Engineer: The target is the bacterial UPF0225 protein KDF56_19580, or possibly one domain of it: MNDSETERPQRRDERPCPCGSGRSYGTCCMPFHHGKAKAPTAEALMRSRYSAYYFRNSDYLVETKHPDHREPGLRKGLEKTIHQVNWAGLEILSISKGGHDDKTGKVEFIARYFAQGEPQEHHEISRFRRFKGEWKYVDDRG

The starting design is a 63-residue minibinder: MENFDDLTPEEFIEYLESVHRLFSGSEYARELRRVVRELERGEGDLKKIMREFIRVILKMLFM

Computed backbone of the complex, before any changes:
Amino acid sequence: MNDSETERPQRRDERPCPCGSGRSYGTCCMPFHHGKAKAPTAEALMRSRYSAYYFRNSDYLVETKHPDHREPGLRKGLEKTIHQVNWAGLEILSISKGGHDDKTGKVEFIARYFAQGEPQEHHEISRFRRFKGEWKYVDDRG
Amino acid sequence: MENFDDLTPEEFIEYLESVHRLFSGSEYARELRRVVRELERGEGDLKKIMREFIRVILKMLFM
Repeated sequence: MNDSETERPQRRDERPCPCGSGRSYGTCCMPFHHGKAKAPTAEALMRSRYSAYYFRNSDYLVETKHPDHREPGLRKGLEKTIHQVNWAGLEILSISKGGHDDKTGKVEFIARYFAQGEPQEHHEISRFRRFKGEWKYVDDRG
Repeated sequence: MENFDDLTPEEFIEYLESVHRLFSGSEYARELRRVVRELERGEGDLKKIMREFIRVILKMLFM
């Protein structure tokens, strides 16, 4: 009998994934964050990067940025700023390529957040490319 | 850093300058410098300046 579901604190892996996929974190983005699997598509990578922002996982964001496109100071900039944003949702608007058999892809999205108590939106068309077989985020010049 | 509400205006300026130095080569450095200057002049709502700073930072970090 699982009578503790309403009485105990909900574990992070049991909560809905912040990326909005409708799956739990544990079955959606968590395996990617913990290195148990690699994102199989650009969309999966985008969702996992959004969830990494949500959980303040700077290491994942650095590791999934394409190595040839990492700006100097990226890690420090993330560490100084990532806690100042309260993410409130992700909406995927369009996807171009980025599938299992593709080497490049684009994902257009709106990420919603609160900053200083006010609702904000970040709209981006992100470019993705495989690097040594793994999907990596390139830039916002989609 | 956990919460900007705990910073004095002087401490916040130091924080913004440290972020500006990290991203001085970014195409968004001009926008960031503008935000710092607004704060230094003491004009406007601190919360609005902070929101603009965060918006610029997100552009520089890319999602």

Where does it sit?

Analyst: Its first helix lies along the target helix carrying K76 and K80. Its third crosses target strands around Y113, and its tail reaches a largely aromatic pocket around target Y53 and W87. All structures and binding effects here are computed, with none tested experimentally.

Engineer: What does K to R at binder position 47 do to affinity?

Analyst: Nothing meaningful is predicted. K47, in the third helix, rests against target Q116, while arginine keeps the charge and only grazes it. The start remains the running best.

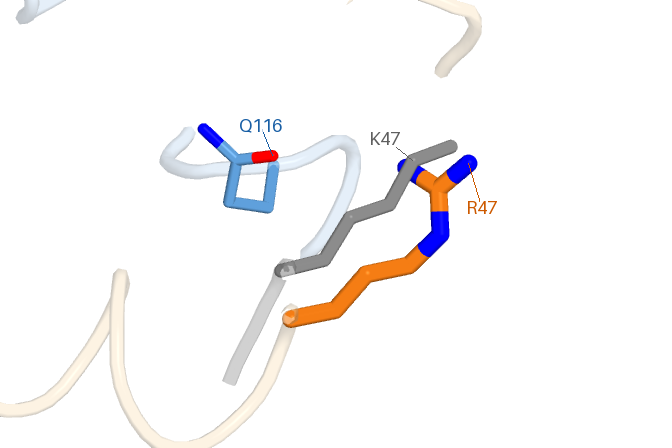
K to R at position 47 beside target Q116, with the old side chain gray, the new one orange and target residues blue. These views use one predicted model apiece and draw its polar contacts as dashes; the text counts only contacts that most of the models share.

Engineer: Does L to W at position 58 weaken or strengthen the association?

Analyst: It weakens it in the prediction, so leucine stays. L58 nestles against target W87, Y113 and H122. Tryptophan yields no reliable pose, perhaps because it is too bulky.

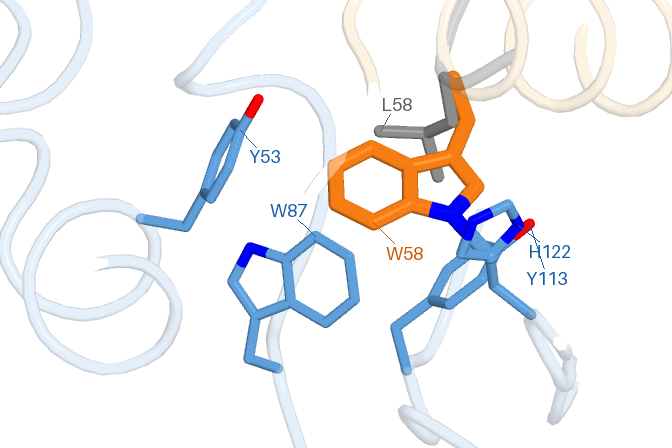
L to W at position 58, with target Y53, W87, Y113 and H122.

Engineer: Would skipping I to V at position 54 mean missing a better binder?

Analyst: No, predicted binding is about the same. Both residues touch target Y113 and A115, so the extra carbon seems dispensable. I54 stays.

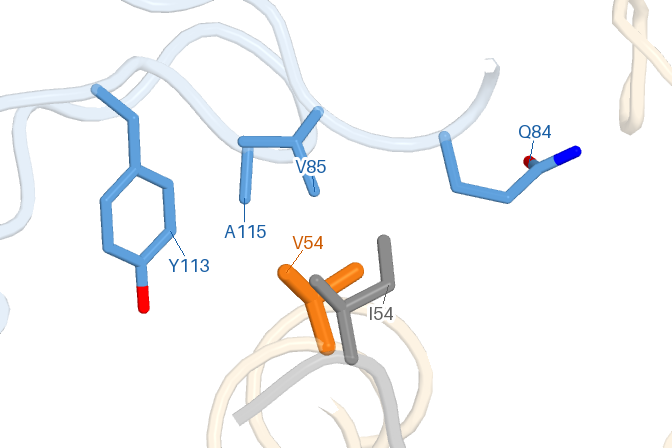
I to V at position 54, with target V85, Y113 and A115.

Engineer: What's the verdict on F to Y at position 62?

Analyst: Favourable: modelled binding improves, making this the running best. In the tail, F62 lies against target Y137 and D140, its backbone hydrogen-bonding to Y53. Tyrosine adds a hydroxyl but only brushes target Y53, E124 and Y137, and binder M63 loses backbone bonds to the last two. These contacts don't explain the gain.

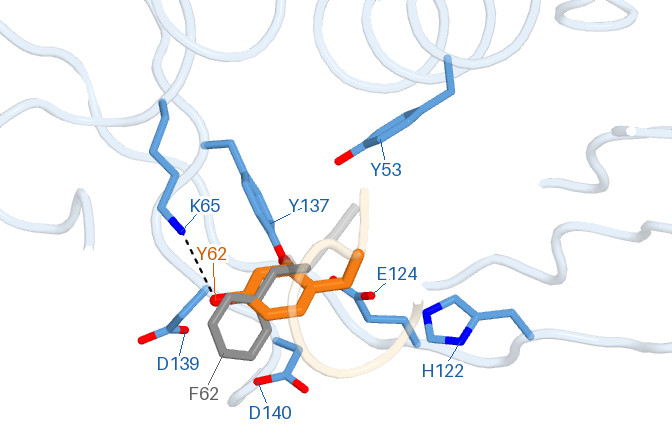
F to Y at position 62, with target Y53, E124, Y137 and D140.

Engineer: With D to S at position 5 and L to F at position 58, does the binder become less sticky?

Analyst: Yes, far less by prediction, and both are dropped. Binder D5 skims target Q116 and L58 fills its aromatic niche, but the variant cannot be placed confidently. Crowding at 58 would echo the tryptophan result, though neither substitution is isolated.

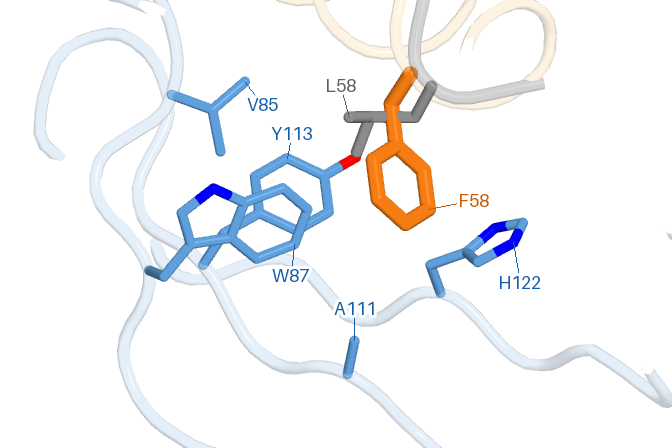
L to F at position 58, with target W87, Y113 and H122.

Engineer: How does M to I at position 63 affect affinity?

Analyst: It lowers predicted affinity, so methionine stays. M63, the binder's last residue, touches target M46, Y50, Y53, W87 and F109. Isoleucine picks up H122 and a backbone bond to E124 but loses M46 and Y50, suggesting this shorter, branched side chain lacks reach.

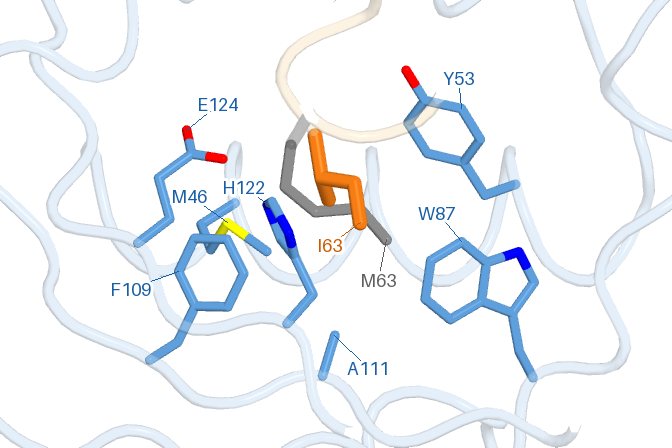
M to I at position 63, with target M46, Y53, W87 and F109.

Engineer: Does M to F there weaken or strengthen the association?

Analyst: It strengthens it in the model and becomes the running best. Phenylalanine keeps methionine's partners and adds target A111, H122 and a backbone bond to Y53, although binder V19 leaves target T81. The ring probably fills the aromatic pocket more completely.

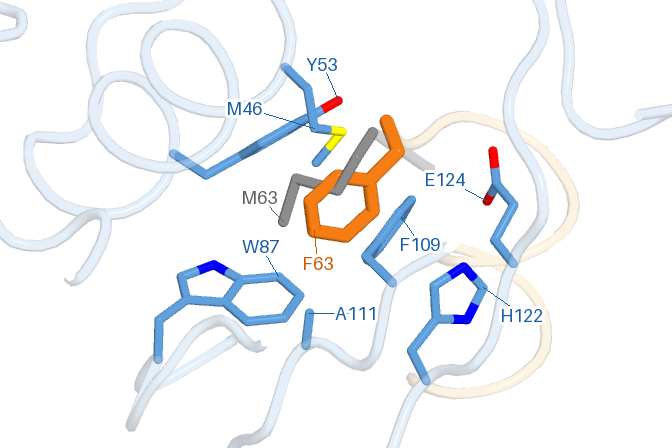
M to F at position 63, with target M46, Y53, W87, F109 and A111.

Engineer: Would passing over L to S at position 58 cost a better binder?

Analyst: No, predicted binding falls sharply, with no dependable pose. Small, polar serine presumably cannot replace leucine's packing against target W87, Y113 and H122. With larger rings also faring poorly, the niche seems to favor a medium hydrophobic residue. L58 stays.

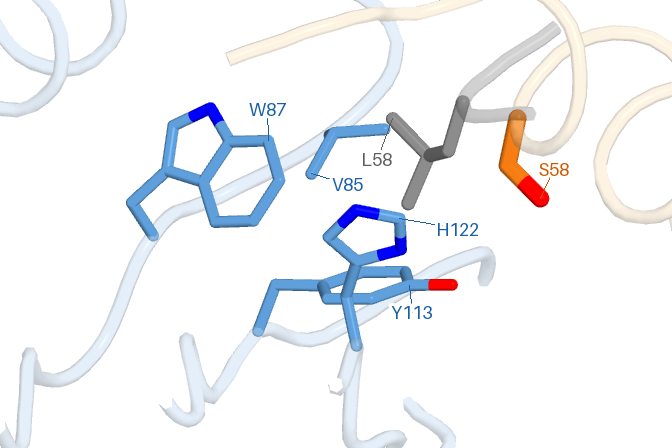
L to S at position 58, with target W87, Y113 and H122.

Engineer: And the verdict on I to R at position 57?

Analyst: Unfavourable, with much weaker predicted binding, so it is discarded. I57 leans on target T81, whereas the arginine design has no trustworthy placement. A long, charged side chain may be hard to bury there.

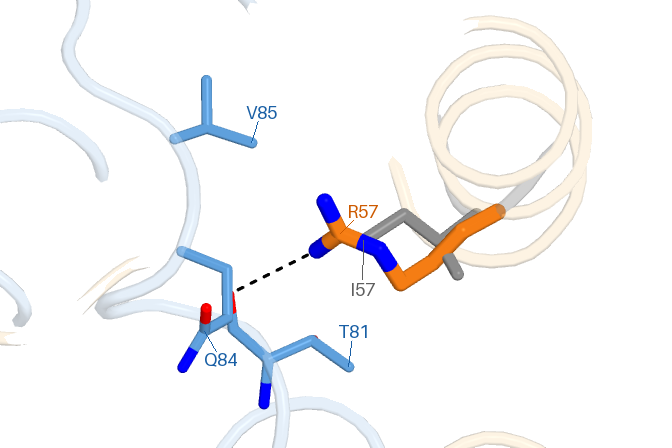
I to R at position 57, with target T81, Q84 and V85.

Engineer: Does M to K at position 50 make the binder less sticky?

Analyst: No, it is predicted to be stickier and becomes the running best. Both side chains lie against target Q116. Elsewhere, binder D5 gains a hydrogen bond to Q116 and V19 regains target T81. Lysine may suit this polar neighbor better, or the benefit may be indirect.

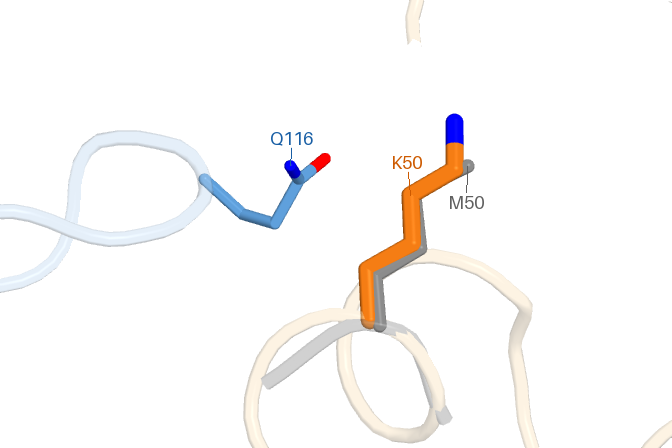
M to K at position 50, with target Q116.

Engineer: What does Y to F at position 15 do to affinity?

Analyst: It lowers the computed affinity, so tyrosine stays. Y15, in the first helix, touches target K80 and hydrogen-bonds to its backbone. Phenylalanine keeps the packing but lacks the hydroxyl, and the missing bond likely matters. Binder V19 also loses target T81.

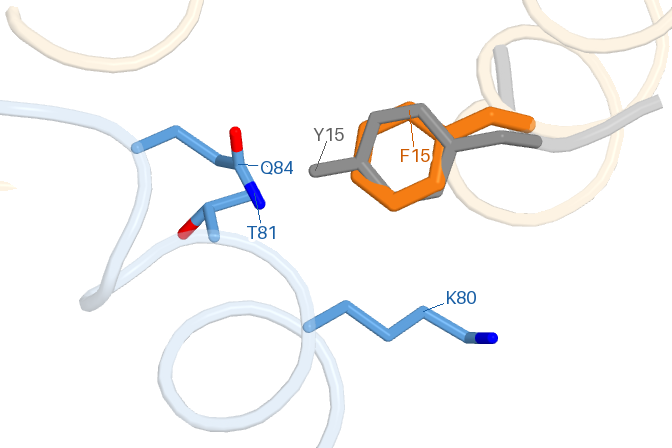
Y to F at position 15, with target K80, T81 and Q84.

Engineer: Do E to R at position 27 and Y to R at position 28 together weaken or strengthen the association?

Analyst: They strengthen it in the prediction, and both enter the running best. In the second helix, E27 and Y28 only graze target R141 and D140, respectively. R27 finds no lasting partner, but R28 forms a salt bridge with target E71. Binder L61 gains packing on target L74 and L78, while Y15 loses its packing on K80. The bridge plausibly helps, but neither substitution can be credited alone.

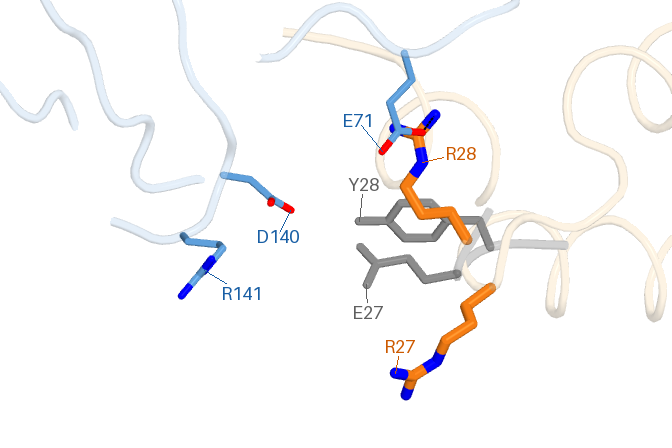
E to R at position 27 and Y to R at position 28, with target E71, D140 and R141.

Engineer: Would leaving out D to E at position 5 with S to D at position 18 mean missing a better binder?

Analyst: No, modelled binding declines, and neither is kept. Position 5 trades its hydrogen bond to target Q116 for simple packing, while 18 trades a hydrogen bond to target K80 for a salt bridge. Binder R55 gains a bond to target Q120, and L22 loses K80. A new salt bridge evidently guarantees nothing, though the blame cannot be divided.

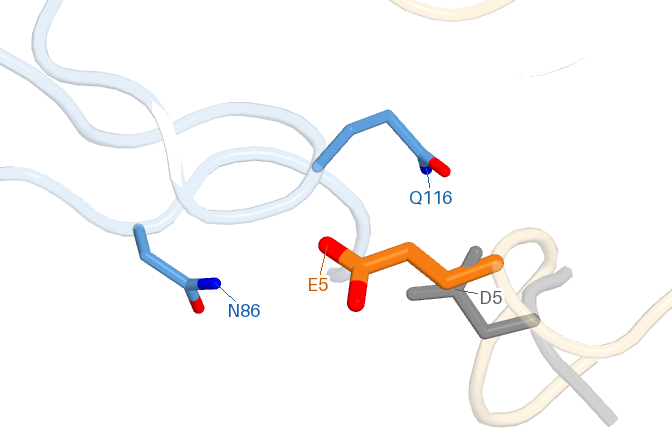
D to E at position 5, with target N86 and Q116.

Engineer: What's the verdict on F to L at position 63?

Analyst: Strongly unfavourable for predicted binding, so F63 stays. Leucine keeps target Y53, W87, F109 and H122 but loses M46, Y50, A111 and the backbone bonds to R49 and Y53. Binder L61 also leaves target L74. Like isoleucine, leucine seems too short to span the pocket.

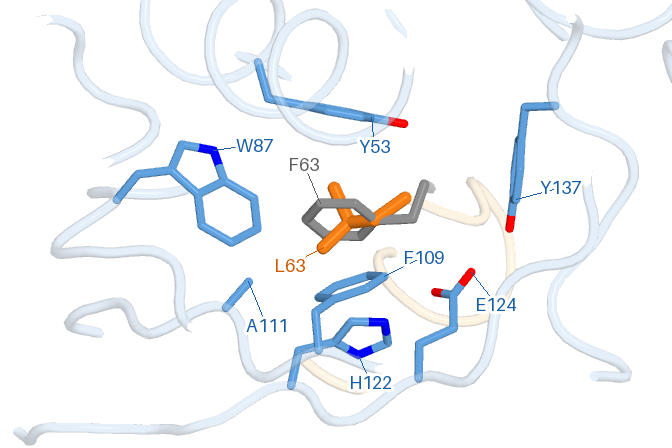
F to L at position 63, with target Y53, W87, F109 and A111.

Engineer: With N to R at position 3, is the binder less sticky?

Analyst: No, equally sticky in the model, and N3 stays. In the opening loop, it scarcely meets target Q84. Arginine hydrogen-bonds to target N86 and the H83 backbone but approaches positively charged target R56, so repulsion may cancel the gain.

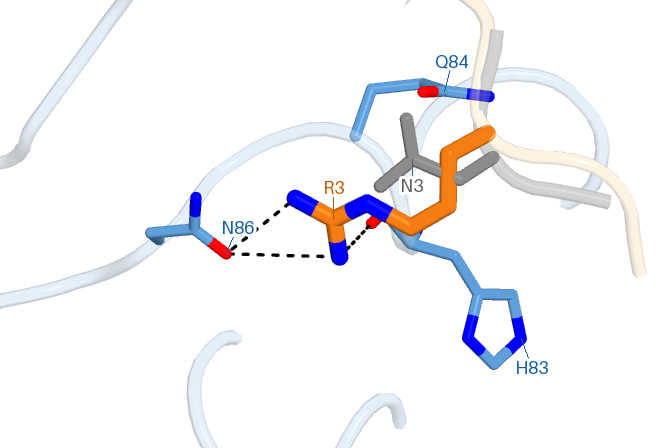
N to R at position 3, with target H83, Q84 and N86.

Engineer: How does R to I at position 51 change affinity?

Analyst: Predicted affinity holds steady, and R51 stays. Isoleucine keeps target A115 and Q116 but loses E118. Binder K47 then forms a salt bridge with E118, possibly compensating.

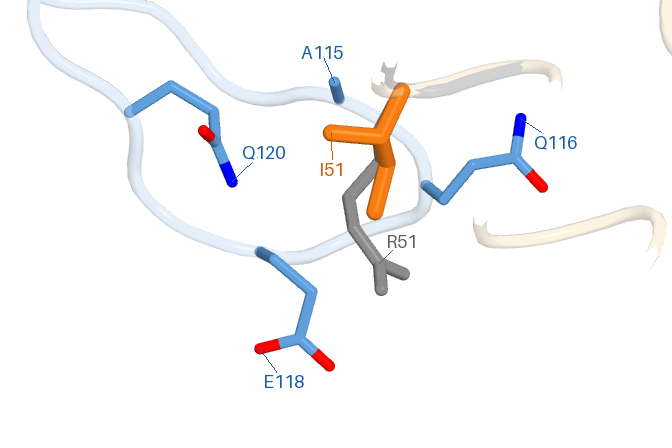
R to I at position 51, with target A115, Q116 and E118.

Engineer: Does F to M at position 23 weaken or strengthen the association?

Analyst: It weakens the modelled association, so F23 stays. Its ring covers target G73 and G77, while methionine reaches only G73. Binder Y15 regains packing on target K80, but I54 loses V85 and L61 loses L78. Glycines leave the helix backbone exposed, which probably suits a broad, flat ring.

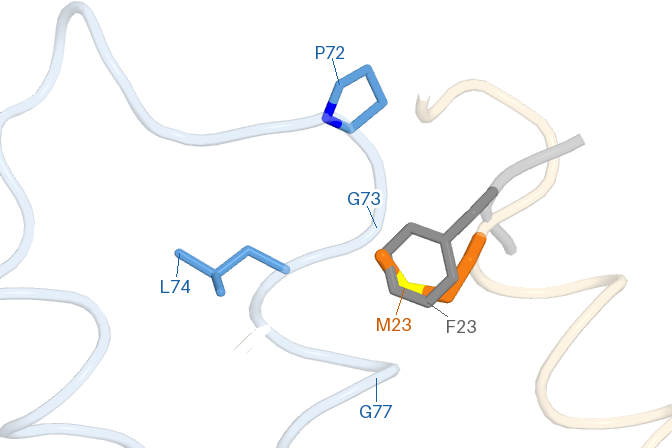
F to M at position 23, with target G73, L74 and G77.

Engineer: Which design is best overall?

Analyst: The one carrying R27, R28, K50, Y62 and F63: MENFDDLTPEEFIEYLESVHRLFSGSRRARELRRVVRELERGEGDLKKIKREFIRVILKMLYF

Its predicted binding is far better than the start's, with a confidently modelled interface. Here binder Y62 rests against target Y53, L78 and W87 and hydrogen-bonds to T81 and the I82 backbone.

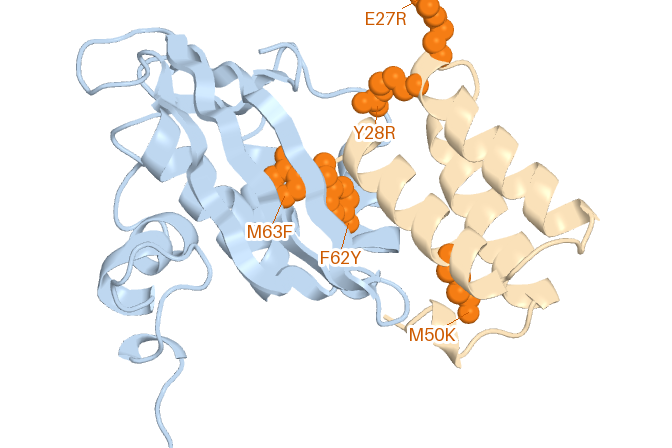
The final complex, with the target pale blue, the binder pale orange and side chains differing from the start as orange spheres.

Engineer: What does this target want from a binder?

Analyst: The predictions favor a hydrophobic center: phenylalanine at 63 spanning the aromatic pocket, tyrosine at 62, leucine at 58 and isoleucine at 57. Along the target helix, they favor a flat ring at 23 and tyrosine's hydroxyl at 15. Around the edges, they prefer lysine at 50 and the arginine pair at 27 and 28, while 3, 47, 51 and 54 tolerate the substitutions tried. They argue against branched aliphatic residues at 63, bulky rings or serine at 58, arginine at 57, and the combination of glutamate at 5 with aspartate at 18.